# A nanobody against a Bacillus DUF3221 domain-containing protein

The surface covered by this nanobody, on a DUF3221 domain-containing protein from Bacillus, combined a short helix with a loop bearing an exposed phenylalanine.

Target sequence: MKDSYNQNKTTAPFSKKGILLCKEETSLLLINNKTPLKSDDSLNTHLLIDKYKDDLIIIDLTKVDSKELSQGQTIEIWFDELQESFPPKATVEKYKIIMDKNK

Starting nanobody: EVQLVESGGGVVQPGGSLRLSCVASRITSPIYLMAWYRQTPGNQRDWLATILYSGGAYYADSVKGRFTVSRDNAKNTVYLQMNSLRPEDTALYYCRDQLRNYWGQGTLVTVSS

Here is the predicted structure of the unmutated complex.
């Protein structure tokens, strides 16, 4: 099962799907099938947290190449654990941009 | 540059209470999310509680019902009231500006008979 030379983080068993909110100091994922309003683009992080509370998680993108990520995308993220904090925090091990397949 | 200073740590017996304070200075804008953490030797810092500028407070399961966080925004001060203290609560306690990632230097709490 485990290879002796390359296996240290091959699986992140948990995932969450949501809408990416990019802010200067942090990135957030709006989960539970909530969709942000256009007016939410003007809210800074603490106002978003006050508004959405339990529907937000903080995501740490330092382990992934986040160049393809942008505000408002629907993404799925994979992580090893949801860190106990408020909002909860996930270190993203990989992600998938979920594209609207409707043509 | 923000400075955070914790105080109020000390030695108490099991079942006792302590109140910690975290005073922020040199701030240019409010600290919107202030958190309390604790650390034992050889371990990572554990999150205990977060308080929003609006007063909303959130707690780790391990301290819920025993610890209460509060804030006085006029004094730029956040408090952690710790009741029913147990030996496993012995740790160095830190406050943190959670969004800007500034930490205090910590205050030591020892729960020991």
């Amino acid at each position: 099962m485990k290879d002796s030379y390359n296996q240290n983080k091959t699986t992140a068993p948990f995932s969450k799907k949501g809408i990416l909110l990019c802010k200067e100091e942090t990135s957030l994922l709006l989960i539970n099938n909530k969709t942000p309003l256009k007016s939410d683009d003007s809210l800074n992080t603490h106002l978003l947290i006050d508004k959405y509370k339990d529907d937000l998680i903080i995501i740490d993108l330092t382990k992934v190449d986040s160049k393809e990520l942008s505000q408002g995308q629907t993404i799925e993220i994979w992580f090893d654990e949801l860190q106990e904090s408020f909002p909860p925090k996930a270190t993203v091990e990989k992600y998938k941009i979920i594209m609207d397949k409707n043509k | 540059e923000v400075q955070l200073v914790e105080s109020g740590g000390g030695v108490v017996q099991p079942g006792g209470s302590l109140r910690l304070s975290c005073v922020a200075s040199r701030i240019t804008s409010p600290i919107y999310l202030m958190a309390w953490y604790r650390q034992t030797p050889g371990n990572q810092r554990d999150w205990l509680a977060t308080i929003l500028y609006s007063g909303g407070a959130y707690y780790a399961d391990s301290v819920k019902g025993r610890f209460t966080v509060s804030r006085d925004n006029a004094k730029n001060t956040v408090y952690l009231q710790m009741n029913s203290l147990r030996p496993e609560d012995t740790a160095l306690y830190y406050c943190r500006d959670q969004l800007r990632n500034y930490w205090g230097q910590g205050t030591l709490v020892t729960v020991s008979s």

Numbering runs sequentially along each chain, without an antibody scheme. The target's helix presented Thr45, His46, Ile49 and Asp50, and its loop ran from Glu84 to Pro87. Nothing was measured: all structures and outcomes came from computational prediction. Each variant was built on, and compared with, the best design so far, called the incumbent. Replacements always refer to the binder.

## 1. Tyr58Ile

Tyr58, in CDR2, rested against the target's Phe86. As a result of Tyr58Ile, predicted affinity fell sharply. The variant could not be placed reliably on the target, perhaps because a short, branched side chain was a poor substitute for ring-against-ring packing.

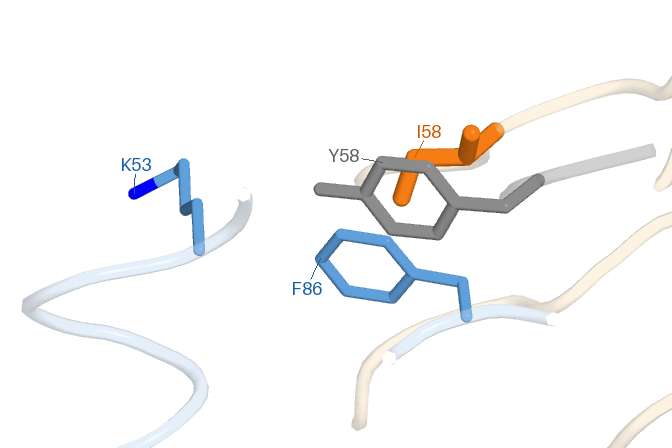
Tyr58Ile near target Lys53 and Phe86, with the old side chain gray, the new one orange and target residues blue. Only one of the repeated predictions is pictured each time, with dashes for its possible hydrogen bonds; the text goes by what most predictions agree on, which may be fewer bonds.

## 2. Ala57Thr

Ala57, in CDR2, had no lasting contact with the target. In silico, Ala57Thr raised affinity, and the variant became the incumbent. Thr57 made no steady contact either, so the effect was probably indirect. Binder Thr50 gained a hydrogen bond to the target's Phe86 backbone, Tyr53 settled on target His46, and Asp61 moved away from the like-charged target Glu84, although Arg96 approached target Lys89.

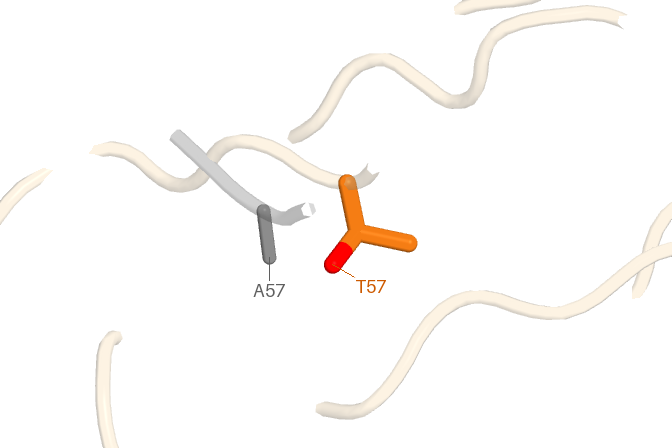
Ala57Thr, with no target residue near enough to draw.

## 3. Leu33Pro + Leu52Pro + Tyr53Glu

Leu33 in CDR1 and Leu52 and Tyr53 in CDR2 all lay against the target's His46. Both leucines also touched Ile49, and Leu52 reached Asp50. Predicted engagement of the target waned greatly, and no dependable binding arrangement emerged. The prolines may have distorted the backbone while removing hydrophobic cover from the helix, but no replacement was isolated.

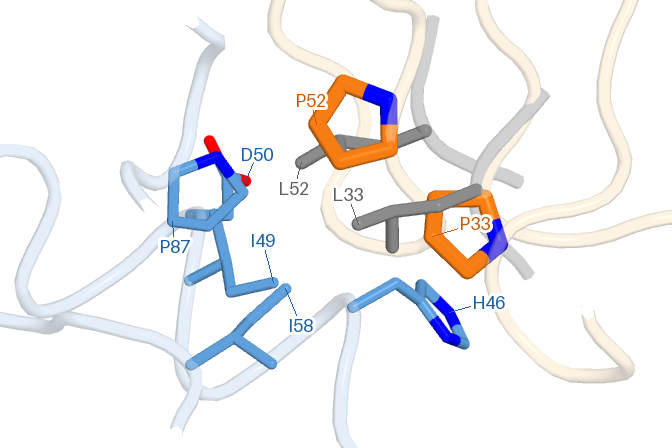
Leu33Pro and Leu52Pro laid onto the earlier design's pose, near target His46, Ile49 and Asp50.

## 4. Tyr32Glu + Ser54Asn

Tyr32, in CDR1, leaned on the target's Glu25, Asn44 and His46, while Ser54, in CDR2, only grazed His46, Leu47 and Asp50. This variant's computed affinity rose far above the incumbent's, and both replacements were carried forward.

Glu32 hydrogen-bonded to the target's His46 side chain and the backbone of Thr45 and His46. A carboxylate suits the free amide groups at the start of a helix, which may have outweighed the nearby negative charge of target Glu25. Asn54 packed on His46 and hydrogen-bonded to Asp50, so either replacement could have contributed.

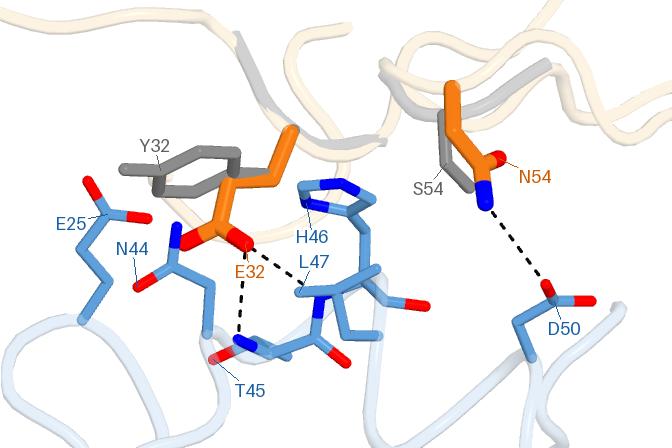
Tyr32Glu and Ser54Asn near target Glu25, Asn44, Thr45, His46 and Asp50.

## 5. Tyr53Ser + Tyr58Gly + Leu99Glu

Tyr53 touched the target's His46, Tyr58 its Phe86, and Leu99, in CDR3, its Thr26 and Thr45. Following these replacements, the target was expected to be bound far more weakly. The variant found no convincing placement. Losing both rings and putting a charge where leucine had packed could each have hurt.

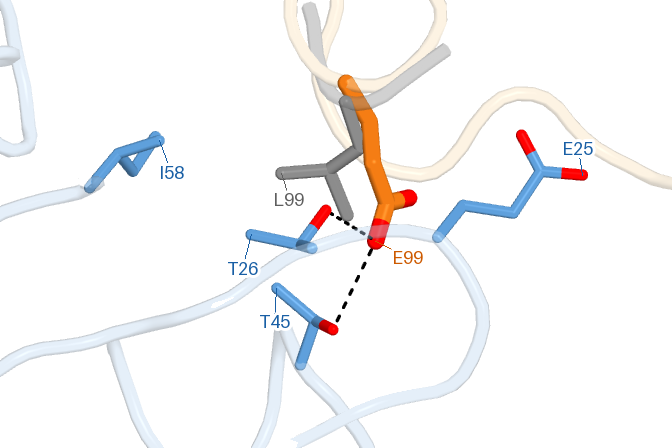
Leu99Glu near target Glu25, Thr26, Thr45 and Ile58.

## 6. Glu32Thr + Tyr58Val

Glu32 hydrogen-bonded to the start of the target's helix, and Tyr58 covered its Phe86. The prediction flagged a steep drop in affinity, with no trustworthy binding position. Valine resembles the isoleucine of variant 1, so the cost of Glu32Thr itself remained unknown.

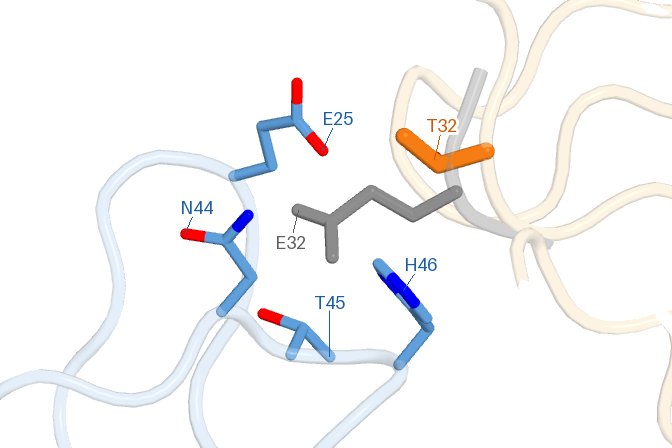
Glu32Thr laid onto the earlier design's pose, near target Glu25, Asn44, Thr45 and His46.

## 7. Asn101Asp

Asn101, in CDR3, just brushed the target's Lys89. With Asn101Asp, predicted affinity held about level, and the incumbent stayed. Asp101 formed no lasting contact: placing an opposite charge nearby did not guarantee a salt bridge.

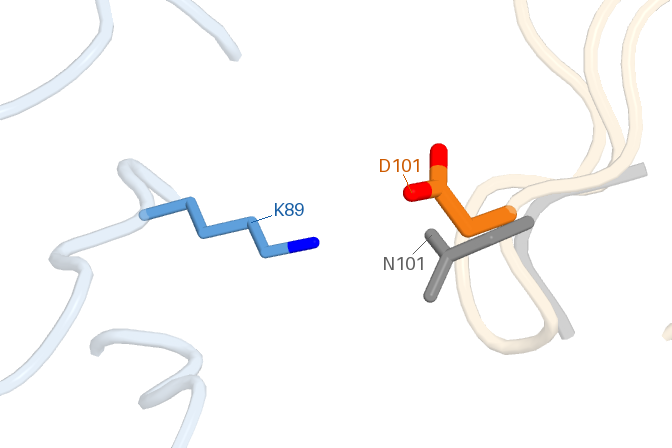
Asn101Asp near target Lys89.

## 8. Glu32Ile

Glu32 both packed against and hydrogen-bonded to the target's Thr45 and His46. In silico, Glu32Ile lowered affinity greatly. Ile32 kept the packing but lost the hydrogen bonds, and binder Asn54 lost its bond to target Asp50, although Tyr58 gained one. Escaping the repulsion from target Glu25 did not compensate, suggesting that glutamate's polar bonds mattered more.

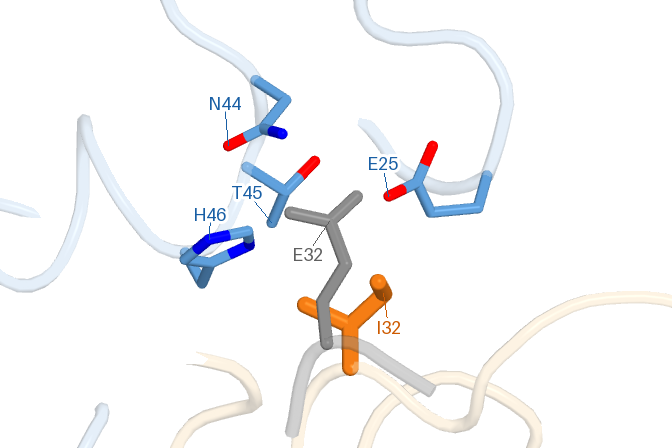
Glu32Ile near target Glu25, Asn44, Thr45 and His46.

## 9. Leu52Phe + Arg96Leu

Leu52 lay on the target's His46, Ile49 and Asp50, and Arg96, in CDR3, sat near the like-charged target Lys89. Modelled engagement weakened markedly. Phe52 additionally reached target Phe86, and Leu96 removed the repulsion, but binder Glu32 and Asn54 lost their bonds to the Thr45 backbone and Asp50, respectively. The larger ring may have nudged the binder off the helix, though Arg96Leu could also have been responsible.

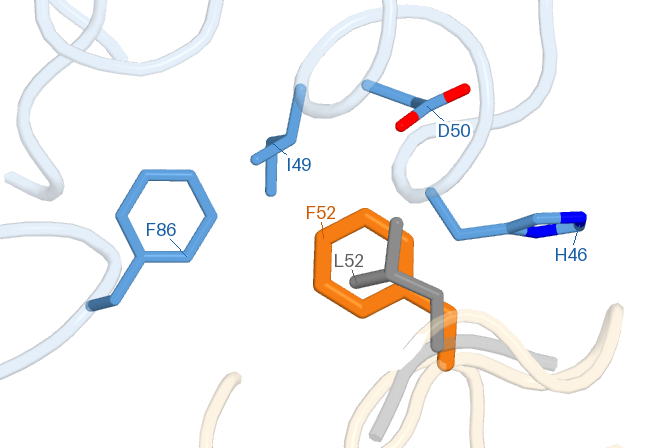
Leu52Phe near target His46, Ile49, Asp50 and Phe86.

## 10. Tyr58His + Leu99Phe

Tyr58 contacted the target's Phe86, and Leu99 its Thr26 and Thr45. The variant's predicted affinity decreased relative to the incumbent. His58 stayed on Phe86, while Phe99 extended to target Ser27, Leu28 and Ile58 and made a backbone hydrogen bond to Thr26. However, binder Arg100 lost its salt bridge to target Glu25, and Glu32 its bond to the Thr45 backbone, which may have outweighed the gains.

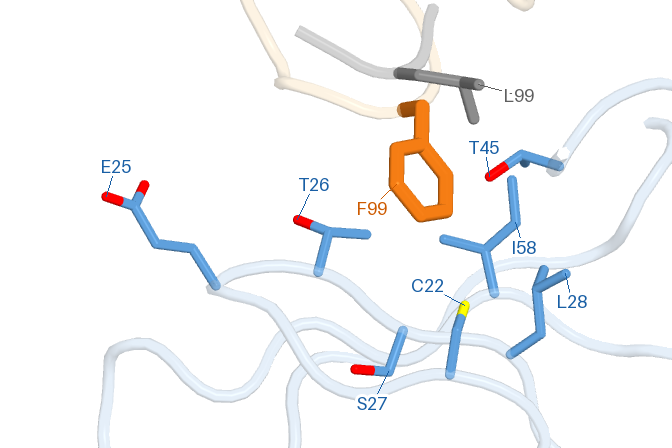
Leu99Phe near target Glu25, Thr26, Ser27, Leu28, Thr45 and Ile58.

## 11. Thr50Tyr + Tyr58Arg + Asn101Gln

Thr50, in CDR2, hydrogen-bonded to the backbone of target Phe86, Tyr58 packed on that residue, and Asn101 skimmed target Lys89. Following these replacements, much weaker binding was predicted. Arg58 formed a salt bridge with target Asp54, and Gln101 bonded to Lys89, but Tyr50 traded the backbone bond for packing. Binder Leu33 left the helix and framework Trp47 left target Glu84, possibly through crowding around Phe86.

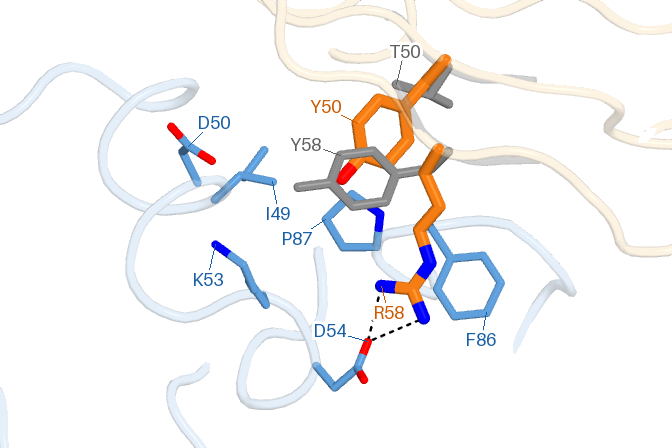
Tyr58Arg and Thr50Tyr near target Asp54, Phe86 and Pro87.

## 12. Leu99Phe

Leu99, resting on the target's Thr26 and Thr45, was now replaced alone. The calculation marked affinity as down. Phe99 made the same wider contacts as in variant 10, and binder Arg100 again lost its salt bridge to target Glu25. The ring seemed to gain packing at its neighbour's expense, which could account for the earlier decline without Tyr58His.

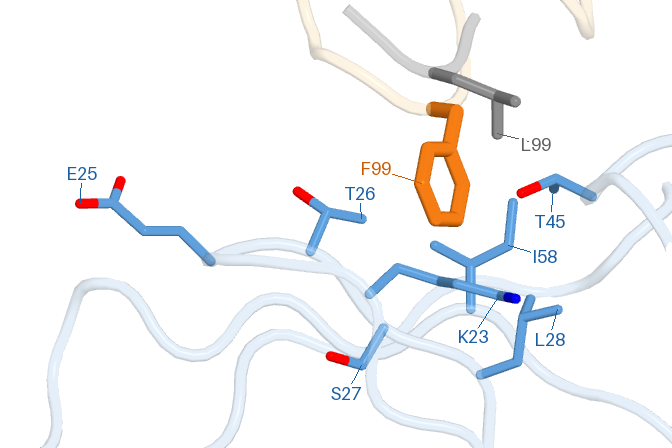
Leu99Phe near target Glu25, Thr26, Ser27, Leu28, Thr45 and Ile58.

## 13. Leu33Met

Leu33 lay against the target's His46 and Ile49. As a result of Leu33Met, computed affinity decreased. Met33 kept Ile49 but lost His46, suggesting that branched leucine fitted this part of the helix better than a slender, flexible chain.

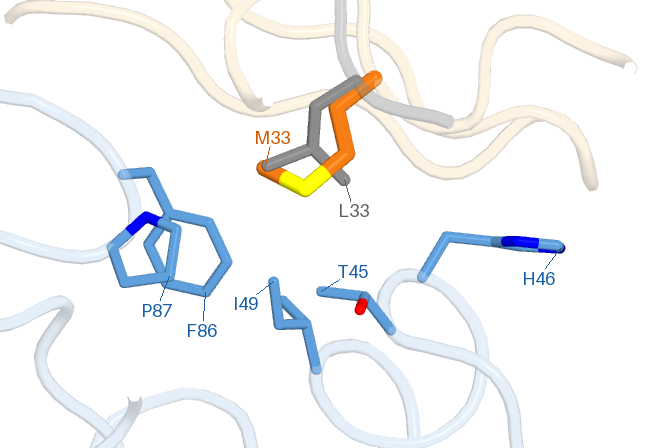
Leu33Met near target Thr45, His46, Ile49, Phe86 and Pro87.

## 14. Pro30Arg + Gly56Lys + Asn101Asp

Pro30 in CDR1 and Gly56 in CDR2 had no stable target contacts, and Asn101 scarcely reached target Lys89. In silico, the combination raised affinity, and it became the incumbent.

Lys56 formed a salt bridge with target Asp50, despite lying near target Lys53. Arg30 only grazed target Asn44 and His46, and Asp101 made no steady contact. Binder Arg100 added a salt bridge to target Glu24, and Leu99 reached target Glu25 and Ile58. Better pairing with the target's acids was a plausible explanation. Asn101Asp alone had changed little, but the other two replacements were never separated.

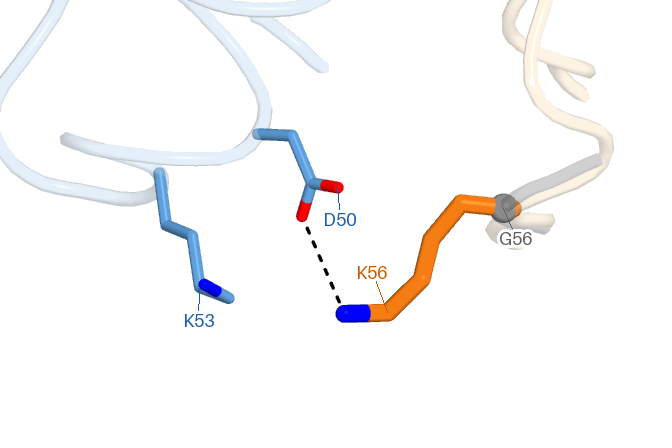
Gly56Lys near target Asp50 and Lys53.

## 15. Asn54Tyr + Arg96Trp

Asn54 touched the target's His46 and hydrogen-bonded to its Asp50, while Arg96 remained near target Lys89. Predicted engagement fell away steeply. Tyr54 preserved those contacts, Trp96 hardly touched the target, and binder Asp101 gained a salt bridge to Lys89. Yet Glu32 lost its bond to the target's Thr45 backbone, Leu52 left Asp50, and Arg100 released Glu24. Either bulky ring may have disturbed the fit.

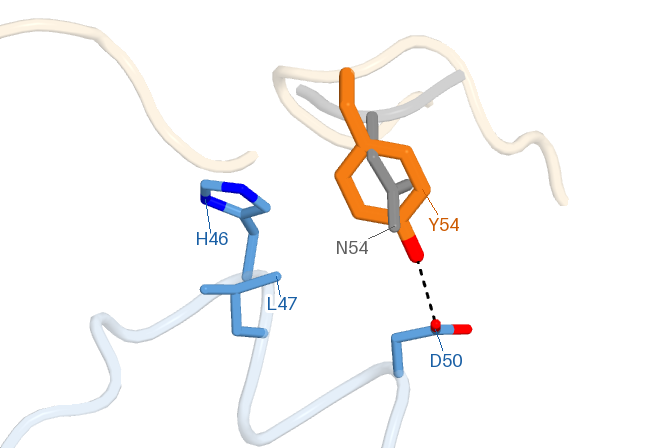
Asn54Tyr near target His46, Leu47 and Asp50.

## 16. Tyr53Glu + Tyr58Ser

Tyr53 rested on the target's His46 and Tyr58 on its Phe86. This variant's modelled affinity dropped far below the incumbent's. Both new residues still touched those partners, presumably with less surface. Binder Trp47 lost contact with target Glu84, Arg100 lost its bridge to Glu24, and Asp101 approached the like-charged target Asp60. Neither replacement could be singled out.

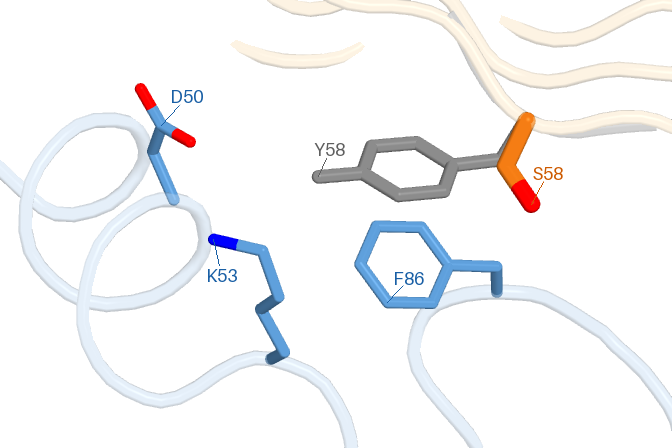
Tyr58Ser near target Asp50, Lys53 and Phe86.

## 17. Thr50Ser + Asn54Ser + Tyr58Phe

Thr50 and Tyr58 held the target's Phe86, and Asn54 linked its His46 and Asp50. Following these replacements, the target was expected to be bound much less well. Ser50 and Phe58 retained their contacts, but Ser54 lost the Asp50 bond. The binder shifted, with Leu33 leaving the helix and Glu32 losing its bond to the target's Thr45 backbone. Individually conservative changes may have combined to loosen the fit.

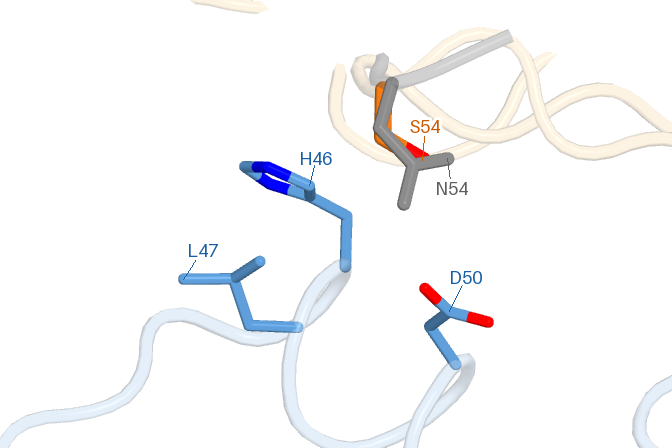
Asn54Ser near target His46, Leu47 and Asp50.

## 18. Leu33Thr + Leu99Phe + Arg100Leu

Leu33 touched the target's His46, Ile49 and Pro87, and Leu99 its Glu25, Thr26, Thr45 and Ile58. Arg100, in CDR3, formed salt bridges with target Glu24 and Glu25. The prediction signalled a large loss of affinity and gave no reliable complex. Leu99Phe had already been unfavourable alone, and shrinking Leu33 and removing Arg100's charge probably added to the cost.

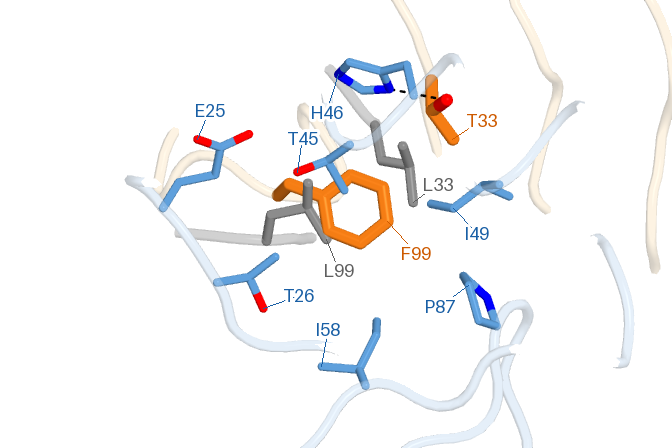
Leu99Phe and Leu33Thr near target Glu25, Thr26, Thr45, His46, Ile49, Ile58 and Pro87.

## What the predictions favoured

The best design was variant 14, carrying Pro30Arg + Tyr32Glu + Ser54Asn + Gly56Lys + Ala57Thr + Asn101Asp. Its predicted affinity was far above that of the starting nanobody, and its interface was modelled with confidence.

Final nanobody: EVQLVESGGGVVQPGGSLRLSCVASRITSRIELMAWYRQTPGNQRDWLATILYNGKTYYADSVKGRFTVSRDNAKNTVYLQMNSLRPEDTALYYCRDQLRDYWGQGTLVTVSS

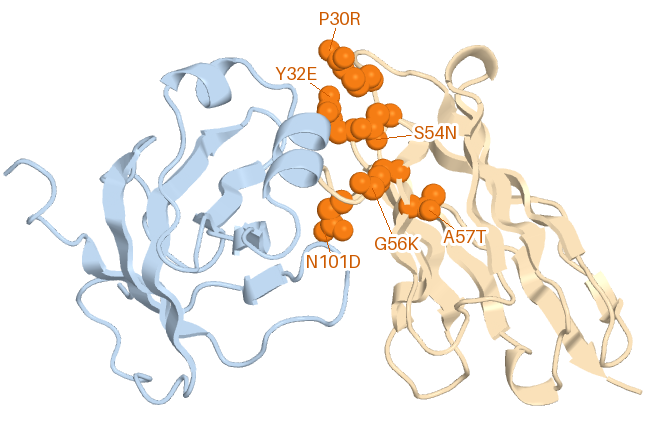
The final complex, with the target pale blue, the binder pale orange and side chains that differ from the start as orange spheres.

Along the target's helix, the predictions favoured binder Glu32 bonding to Thr45 and His46, with Leu33, Leu52 and Tyr53 supplying packing. Polar Asn54 and positive Lys56 complemented target Asp50, though neither was tested alone.

Around the target's Phe86, they favoured the rings of binder Trp47 and Tyr58, with Thr50 and Gln98 bonding to the target's backbone. Every variant replacing Tyr58 fared worse, although only isoleucine was tried alone. Thr57 appeared to help indirectly. In CDR3, the preferred arrangement was a moderately sized Leu99 beside a positive Arg100 facing target Glu24 and Glu25.

The predictions argued against isoleucine at binder position 32 or 58, methionine at 33 and phenylalanine at 99. More tentatively, they discouraged prolines facing the helix and bulky rings at 50, 52, 54 or 96. Added contacts or relieved repulsion did not pay when established hydrogen bonds and salt bridges were lost.